# Designing an antibody Fv against an XRE family transcriptional regulator

The target, an XRE family transcriptional regulator or one domain of it: MSIKAKTKGFIKIKGINLTSYATLKGTSKSNLHQKIIKDKIYLKDLVELCSEYNCRVSIIDNRTDKELVSYNEYDINPAMDPADKEQQ

The starting antibody Fv: VH: EVQLVESGAEVKKPGASVKVSCKASGYTFIYAVIHWVRQAPGQRLEWMGWIKPKRGSTKYSQKFQDRVTITRDTSASTAYMELSSLRSEDTAIYYCARERGPGRRLVGGGNSGALLYWGQGTLVTVSS VL: QSALTQPASVSGSPGQSITISCTGTSSDILNGYGVSWFQQHPGKAPKLMLYDVSKRPSGVSSRFSGSKSGNTASLTISGLQAEDEADYYCSSYTITDILVFGGGTKLTVL

The predicted pose of the binder on its target:
């Protein structure tokens, strides 16, 4: 199964309306579709798509099944990000 | 310091509309989800909806979806909640609240309803 | 959409521990994105005490702890103090990307 087939699969699973998402991105459905077909979906694009629909892109260790790192849209332009204070 | 400052109290008649503003400061406005939550006197908290300011996408409570509109102005770092066709039971304090941001972490993120920062609340009174 | 179920009131004496339950559906709690707890004193905005079931924001006492089992989340306050007397609300961010609050619990410290 190809990367574009998996991307289309995710869109179907989440019930994502590409026209609606294109509007949110300030682009056309046709332009988004062409990026998927031509394998022009970069990490930034996938992270933005996932974040809009409350998903994240994760790197998971195959031996331990542990999530090592995940990405969200705030990682794309992190300069000037306020840090929230937390306890562990 | 993160602050959410809401507009002043309002008195409205039944059938009117109200638009409450929530001016955010102390962080990058487009990076955090803003929720609207109301509380009638002596009653529980009620969630009304959220807005993602970066792109303006919204989600509304089924109870309010026909009467509520949540918007934002990114240049003013301000979110708005407009409730139409007001009734006496809409008399309540209306809060804006910001979710906890993702922070500087290797893992995690996403929206979880962790409303870390709250406005002072706006009293809306609906009376004939 | 239904509210999460909380007891209407609980009480305890200074120094004791109390637990407040919060029960919902599997889409609310078990399979949801997170459970939060809020403390509200009269006339004040709510204050976030716990998020993601058991995590504390900066500045919240370790006397406040949380857990989840199936469709029930719990807030436990140990070493009760007079200032803990307040209303407590749970919330869940559900699998349909909406927030649902519980009905609230009035905590009385006797």
């Amino acid at each position: 199964m190809s990367i574009k087939a998996k991307t289309k699969g995710f869109i179907k699973i989440k019930g994502i309306n590409l026209t609606s998402y294109a509007t949110l991105k300030g682009t056309s459905k046709s332009n988004l579709h062409q990026k998927i077909i031509k394998d022009k979906i970069y990490l930034k694009d996938l992270v933005e798509l996932c974040s809009e629909y409350n998903c994240r892109v994760s790197i998971i260790d195959n031996r331990t099944d542990k999530e090592l790192v995940s990405y969200n849209e705030y990682d794309i332009n992190p300069a000037m990000d306020p840090a929230d204070k937390e306890q562990q | 310091e993160v602050q959410l400052v809401e507009s002043g109290a309002e008195v409205k008649k039944p059938g009117a509309s109200v638009k409450v503003s929530c001016k955010a400061s102390g962080y990058t406005f487009i990076y955090a989800v803003i929720h609207w939550v109301r509380q009638a006197p002596g009653q529980r908290l009620e969630w009304m909806g959220w807005i993602k300011p970066k792109r303006g996408s919204t989600k509304y409570s089924q109870k309010f979806q026909d009467r509520v509109t949540i918007t934002r102005d990114t240049s003013a770092s301000t979110a708005y909640m407009e409730l139409s066709s007001l009734r006496s039971e809409d008399t309540a304090i209306y809060y804006c609240a910001r979710e906890r941001g993702p922070g500087r972490r290797l893992v995690g993120g996403g929206n979880s309803g962790a409303l870390l920062y709250w406005g002072q609340g706006t009293l809306v009174t609906v009376s004939s | 959409q239904s509210a999460l179920t909380q007891p209407a009131s609980v009480s305890g004496s200074p120094g004791q521990s109390i637990t407040i339950s919060c029960t919902g559906t599997s889409s609310d709690i078990l399979n949801g994105y997170g459970v939060s707890w809020f403390q509200q004193h009269p006339g004040k905005a709510p204050k976030l005490m716990l998020y993601d079931v058991s995590k504390r924001p900066s500045g919240v006492s370790s006397r406040f702890s949380g857990s989840k089992s199936g469709n029930t989340a719990s807030l436990t306050i140990s070493g009760l103090q007079a200032e803990d007397e307040a209303d407590y609300y749970c919330s869940s961010y559900t699998i349909t990307d909406i927030l649902v609050f519980g009905g609230g619990t009035k905590l009385t410290v006797l």

The site includes the target's helical residues Leu24, Glu48, Glu52, Glu73 and Tyr74, the strand around Ser70, and loop residues Asn54, Asp84, Glu86 and Gln87. Heavy-chain CDR-H2 faces the helical glutamates, while CDR-H3 reaches the strand and the acidic tail.

All structures and effects on binding here are computed from a model's assessment of the interface, not measured. Numbering is sequential along each chain. Each variant is built on, and compared with, the best design so far.

## Heavy-chain S57H/G110S

Ser57 in CDR-H2 rests against target Leu24 and hydrogen-bonds to Glu52, while Gly110 in CDR-H3 grazes target Asn54. What do histidine and serine do here?

Result: Predicted binding is much stronger, and both mutations carry forward. His57 keeps the serine's contacts and adds packing against target Glu52 and Tyr53, probably because its ring offers more surface. Ser110 makes no lasting contact, though an indirect contribution is possible.

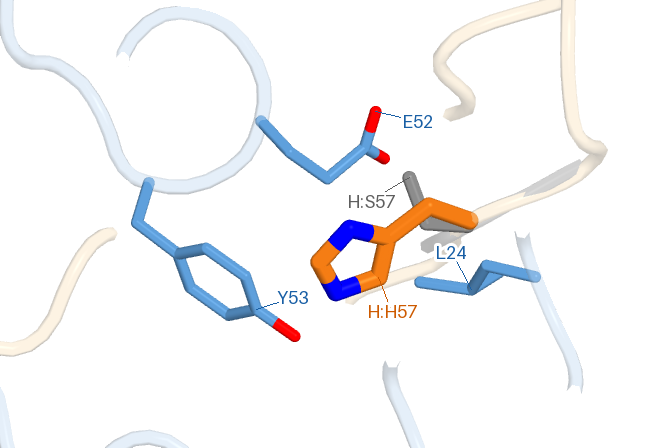
Heavy-chain S57H beside target Leu24, Glu52 and Tyr53, with the old side chain gray, the new one orange and target residues blue. Here and below, any dashes link polar atoms that lie close in one sampled model; the description keeps to bonds found in a majority of the models.

## Heavy-chain G103D/L116V

In CDR-H3, Gly103 brushes target Tyr74, and Leu116 brushes target Asp84. How do an acid and a smaller hydrophobic residue fare?

Result: Computed binding is essentially unchanged, and neither mutation is kept. Asp103 hydrogen-bonds through its backbone to target Asn72, but its charge near the acidic tail may offset that. Val116 remains marginal.

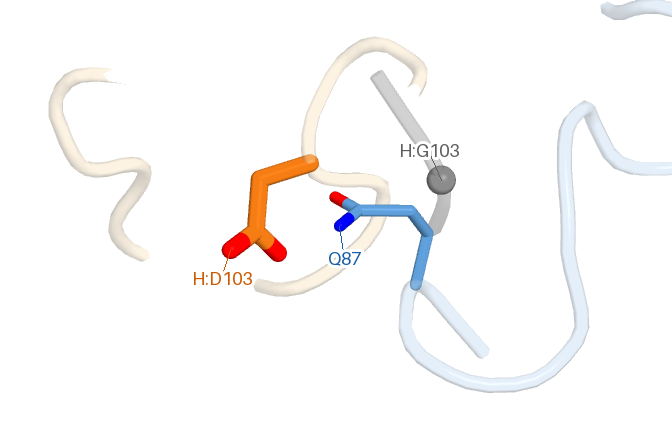
Heavy-chain G103D near target Gln87, with the old binder overlaid on the new pose.

## Heavy-chain R105K/S112N

Arg105 in CDR-H3 now only skims target Glu86, and Ser112 hydrogen-bonds to target Asn54. Do these conservative swaps matter?

Result: The variant is expected to be a stronger binder and becomes the best design so far. Lys105 packs against target Gln87, and their backbones hydrogen-bond. Asn112 keeps the bond to target Asn54 and adds packing. Either closer fit could explain the gain.

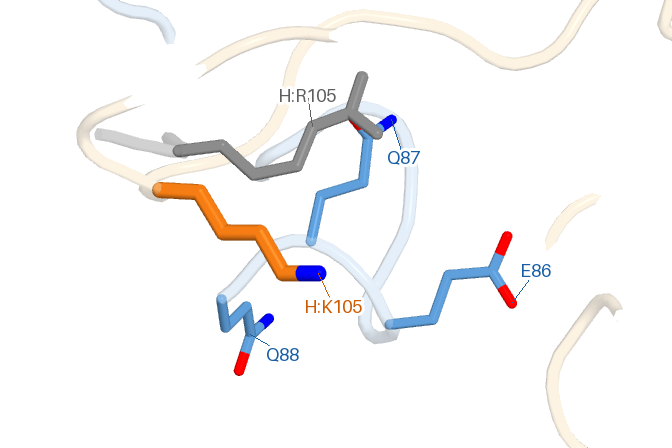
Heavy-chain R105K with target Glu86, Gln87 and Gln88.

## Heavy-chain A32P/R55T

Ala32 in CDR-H1 has no stable target contact. Arg55 in CDR-H2 lies against target Leu24 and the like-charged Lys25, forming salt bridges with Glu48, Glu52 and Glu73. What follows from proline and a short, neutral threonine?

Result: Computed binding goes down. Thr55 touches target Leu24 and hydrogen-bonds to Glu52, but the salt bridges vanish, likely outweighing any relief from repulsion. Pro32 stays out of contact.

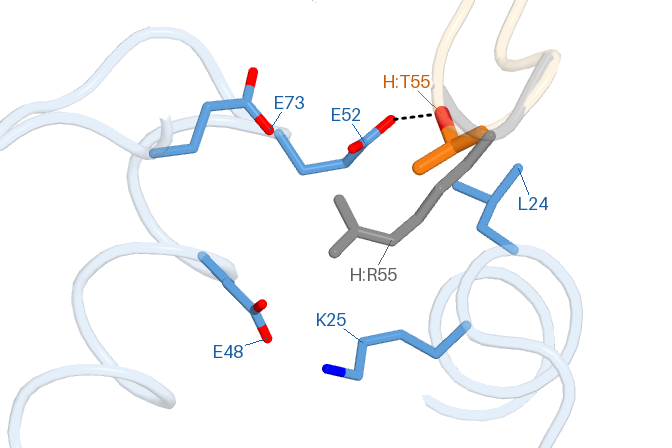
Heavy-chain R55T with target Leu24, Lys25, Glu48, Glu52 and Glu73.

## Heavy-chain R100N/V107Y

In CDR-H3, Arg100 forms a salt bridge with target Glu86 and a hydrogen bond with Gln87. Val107 sits against target Glu67 and Leu68. How do asparagine and tyrosine compare?

Result: This variant scores far below the best design so far. Neither new residue holds a contact, the binder shifts, and heavy-chain Arg98 loses its salt bridge to target Asp84. Lost charge, added bulk or both may be responsible.

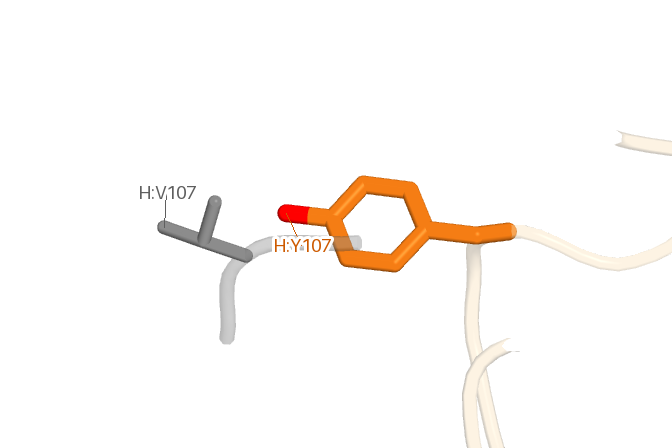
Heavy-chain V107Y, with the old binder overlaid on the new pose and no target residue close enough to draw.

## Heavy-chain R55T/K105R

Arg55 pairs with the target's helical glutamates, and Lys105 lies along target Gln87. What happens when threonine at 55 accompanies the original arginine at 105?

Result: Predicted binding is weaker. Thr55 again gives up the salt bridges, while Arg105 packs against target Gln88 and lacks the backbone bond to Gln87. Both losses plausibly contribute.

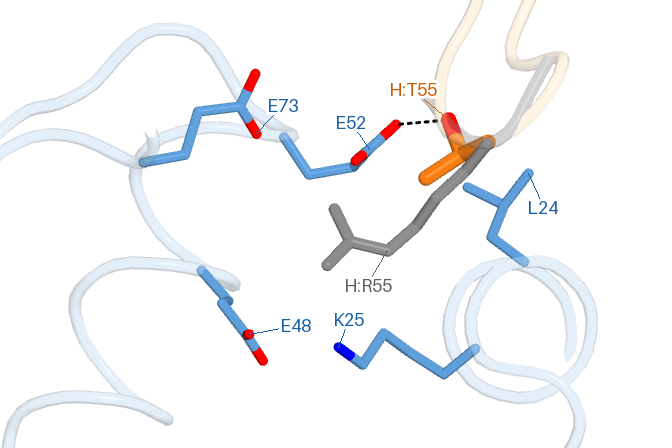
Heavy-chain R55T beside target Leu24, Lys25, Glu48, Glu52 and Glu73.

## Heavy-chain G101P/P102R

The backbone of CDR-H3 Gly101 hydrogen-bonds to target Asp84 and Gln87. Pro102 packs against target Tyr74 and Ala83, sharing a backbone bond with the latter. What if proline moves one place earlier and arginine follows it?

Result: The pair is expected to hurt. Pro101 has no amide hydrogen to donate and only packs. Arg102 bonds to target Asn54, Glu73 and Tyr74, but heavy-chain Lys54 and Arg55 lose their bridges to Glu73. The new salt bridge seems to displace existing ones.

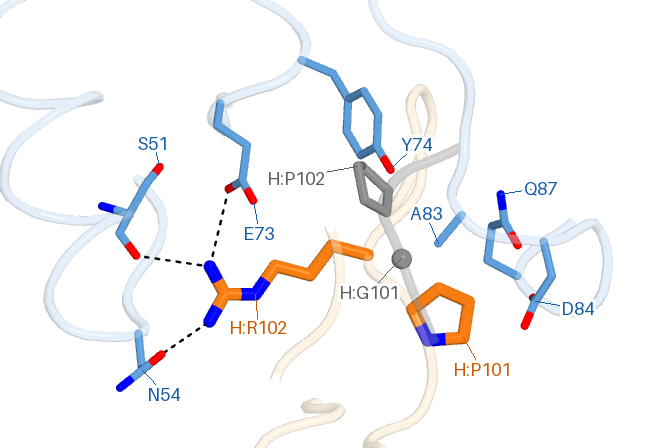
Heavy-chain G101P/P102R with target Asn54, Glu73, Tyr74, Ala83, Asp84 and Gln87 among the residues drawn.

## Heavy-chain Y117W and light-chain Y93G

Tyr117 in CDR-H3 grazes target Asp84, while Tyr93 in CDR-L3 hydrogen-bonds to target Asn54. What comes of enlarging one ring and removing the other?

Result: The variant is expected to be a weaker binder. Trp117 packs against target Glu86, but Gly93 touches nothing. The added packing may not repay the lost bond and the support of the tyrosine ring.

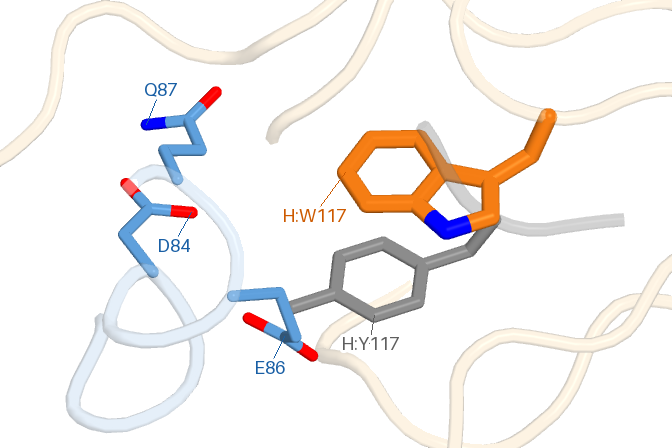
Heavy-chain Y117W with target Asp84, Glu86 and Gln87.

## Heavy-chain R100H and light-chain P57H

Arg100 bonds to target Glu86 and Gln87, whereas Pro57 in CDR-L2 has no regular target partner. How does histidine do at both positions?

Result: Computed binding goes down sharply. His100 merely packs against target Gln87, and light-chain His57 makes no contact. Like asparagine, histidine is shorter than arginine and largely uncharged, so the missing Glu86 salt bridge is a likely cause.

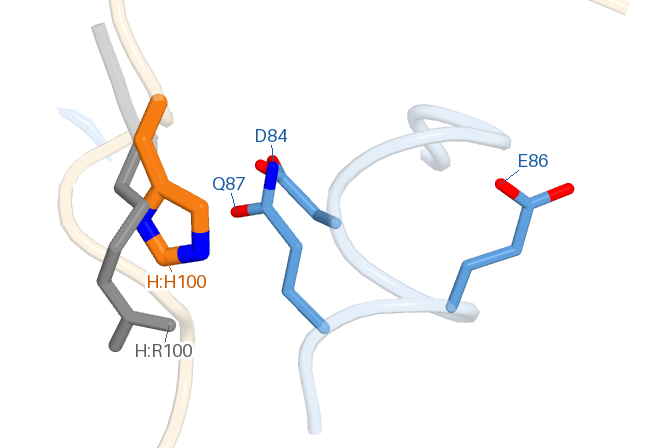
Heavy-chain R100H with target Asp84, Glu86 and Gln87.

## Heavy-chain H57S/K105R

His57 contacts target Leu24, Glu52 and Tyr53, and Lys105 contacts target Gln87. What does restoring both starting residues do?

Result: Predicted binding is much weaker. Ser57 still hydrogen-bonds to target Glu52 but loses the ring's extra packing, and Arg105 hardly reaches target Glu86. Since heavy-chain Ser110 and Asn112 remain, at least one of His57 and Lys105 appears important.

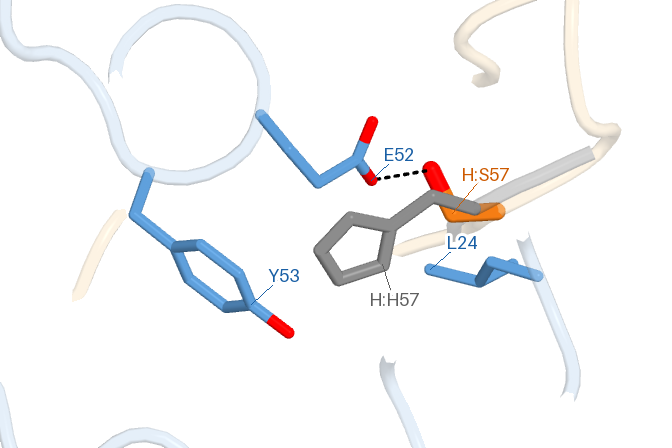
Heavy-chain H57S with target Leu24, Glu52 and Tyr53.

## Heavy-chain R55K/L116T

Arg55 bridges the target's helical glutamates, and Leu116 lightly touches target Asp84. How do another base and a small polar residue compare?

Result: The variant scores below the best design so far. Lys55 keeps target Leu24 and Glu48 but loses Glu52 and Glu73, while Thr116 makes no contact. Arginine's broad guanidinium group probably serves clustered acids better than lysine's amine.

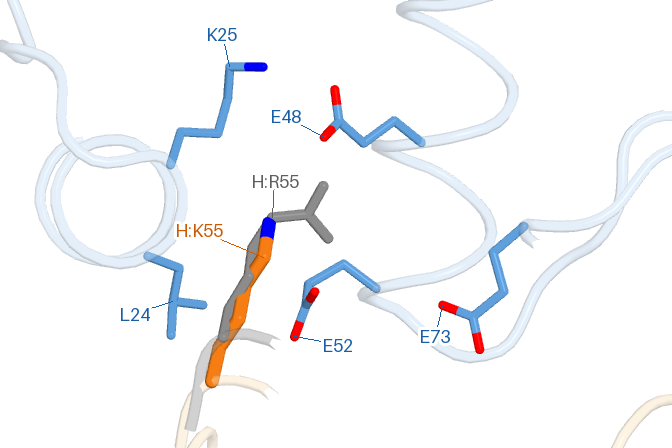
Heavy-chain R55K with target Leu24, Lys25, Glu48, Glu52 and Glu73.

## Heavy-chain G109R and light-chain S58A

Gly109 in CDR-H3 skims target Arg56, and Ser58 in CDR-L2 skims target Glu86. What is the effect of arginine and alanine at these edges?

Result: Computed binding goes down. Arg109 presses against target Arg56, so charge repulsion is a plausible cost. Ala58 is out of contact, and heavy-chain Arg100 and Gly101 lose their bonds to target Gln87.

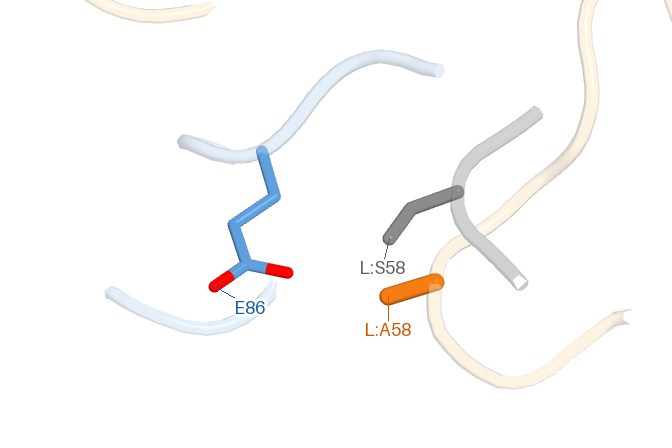
Light-chain S58A beside target Glu86.

## Heavy-chain K54R/G103N

Lys54 in CDR-H2 forms a salt bridge with target Glu73. Gly103 sits loosely among target Tyr74, Pro82, Asp84 and Gln87. What do larger side chains do?

Result: These mutations are expected to hurt. Arg54 keeps the bridge and Asn103 adds a backbone bond to target Asn72, while neighboring CDR-H3 residues lose contacts with target Pro82 and Ala83. With gains as well as losses, the contacts give no clear explanation.

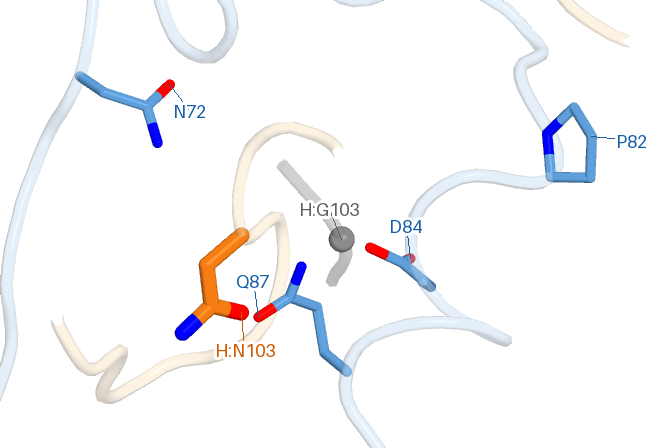
Heavy-chain G103N with target Asn72, Pro82, Asp84 and Gln87.

## Heavy-chain K54Y/R98M

Lys54 pairs with target Glu73. Arg98 in CDR-H3 pairs with target Asp84 and hydrogen-bonds to the Ala83 backbone. How do uncharged replacements fare?

Result: The variant is expected to be a much weaker binder. Tyr54 packs against target Glu73 and Tyr74, Met98 loses contact, and the binder shifts. Packing apparently cannot replace these charged anchors, though their separate shares are unknown.

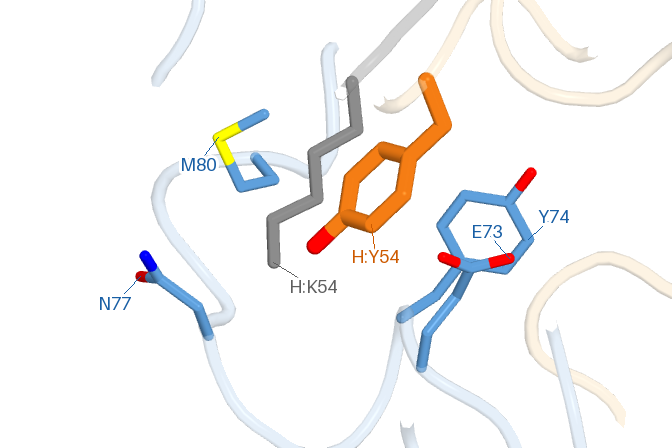
Heavy-chain K54Y with target Glu73, Tyr74, Asn77 and Met80.

## Heavy-chain G103S/N112E/L116I

Gly103 lies loosely by the target's tail, Asn112 bonds to and packs against target Asn54, and Leu116 grazes target Asp84. What do serine, glutamate and isoleucine bring?

Result: Computed binding goes up, and all three mutations carry forward. Ser103 bonds through its backbone to target Asn72, and also packs against Gln87 and hydrogen-bonds to that residue's backbone. Glu112 retains only packing on target Asn54, and Ile116 brushes target Glu86. The serine's links are a plausible source of the gain, but are not tested alone.

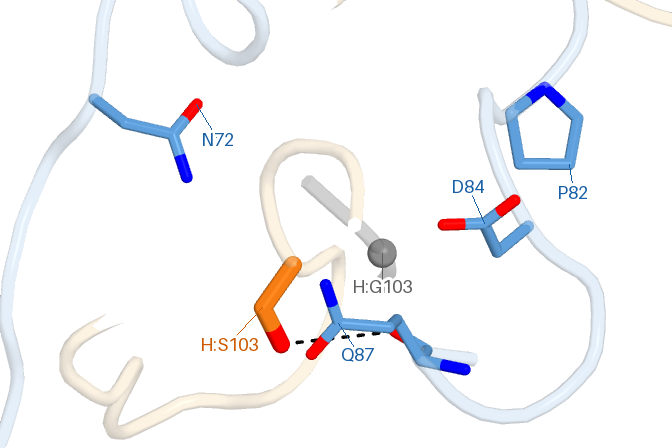
Heavy-chain G103S with target Asn72, Pro82, Asp84 and Gln87.

## Heavy-chain H57S/S103G

His57 covers target Leu24, Glu52 and Tyr53, while Ser103 links target Asn72 and Gln87. What happens when both revert?

Result: Predicted binding is weaker. Ser57 offers less packing and Gly103 forms neither hydrogen bond. Renewed CDR-H3 contacts with target Ala83 apparently do not compensate.

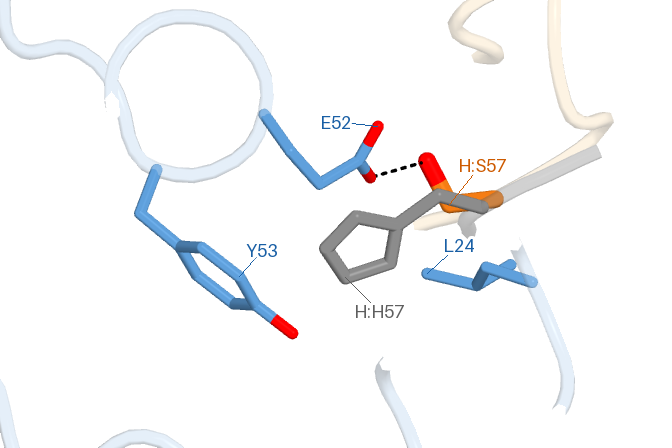
Heavy-chain H57S beside target Leu24, Glu52 and Tyr53.

## Heavy-chain S103N/N111D and light-chain Y33E

Ser103 bonds to target Asn72 and Gln87, and CDR-H3 Asn111 grazes the same glutamine. Tyr33 in CDR-L1 hydrogen-bonds to target Lys14 and packs against Asn54. How do an amide and two acids fare?

Result: The variant scores far below the best design so far. Asn103 loses the bond to target Gln87, Asp111 stays peripheral, and Glu33 has no steady partner. Lost contacts and extra negative charge facing an acidic site may both contribute.

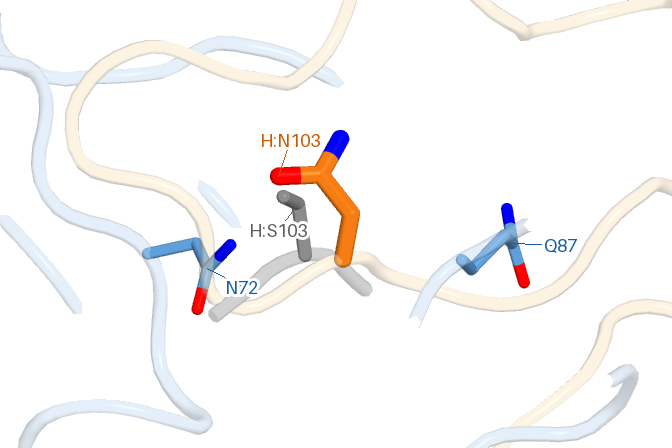
Heavy-chain S103N with target Asn72 and Gln87.

## The final design

The overall best is the G103S/N112E/L116I variant: VH: EVQLVESGAEVKKPGASVKVSCKASGYTFIYAVIHWVRQAPGQRLEWMGWIKPKRGHTKYSQKFQDRVTITRDTSASTAYMELSSLRSEDTAIYYCARERGPSRKLVGGSNEGALIYWGQGTLVTVSS VL: QSALTQPASVSGSPGQSITISCTGTSSDILNGYGVSWFQQHPGKAPKLMLYDVSKRPSGVSSRFSGSKSGNTASLTISGLQAEDEADYYCSSYTITDILVFGGGTKLTVL

Relative to the start, it carries heavy-chain S57H/G103S/R105K/G110S/S112E/L116I and an unchanged light chain. Its predicted binding is much stronger, and the interface is modelled with confidence.

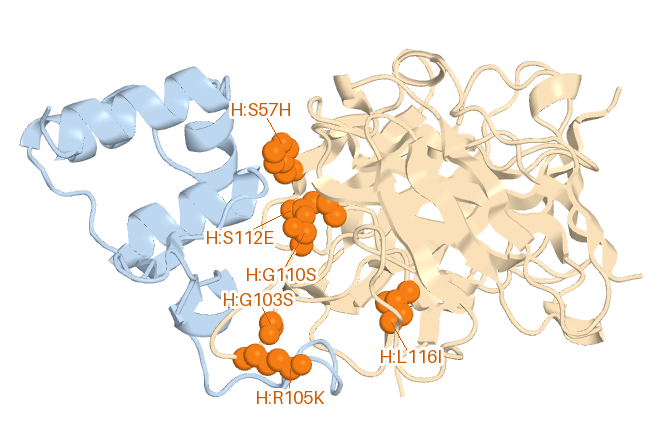
The final complex, with the target pale blue, the binder pale orange and side chains that differ from the start as orange spheres.

## What this target wants from a binder

Mutations are tested in groups, so preferences at single positions are inferences. The predictions favor long, positive side chains facing the target's acids: heavy-chain Lys54 at Glu73, Arg55 at Glu52 and Glu73, Arg98 at Asp84, and Arg100 at Glu86. They also favor heavy-chain His57, which combines a hydrogen bond with ring packing on the target's Leu24, Glu52 and Tyr53 patch.

In heavy-chain CDR-H3, they favor glycine at 101 for backbone bonding, a small hydroxyl side chain at 103, and lysine at 105, all beside target Gln87. Compact Val107 fits the target's strand, and light-chain Tyr33 and Tyr93 supply packing and a hydrogen bond at target Asn54.

The predictions argue against shortening or neutralizing the basic anchors, putting proline at heavy-chain 101, removing those light-chain tyrosines, or placing positive charge beside target Arg56. A new contact is a doubtful gain when it displaces an existing one.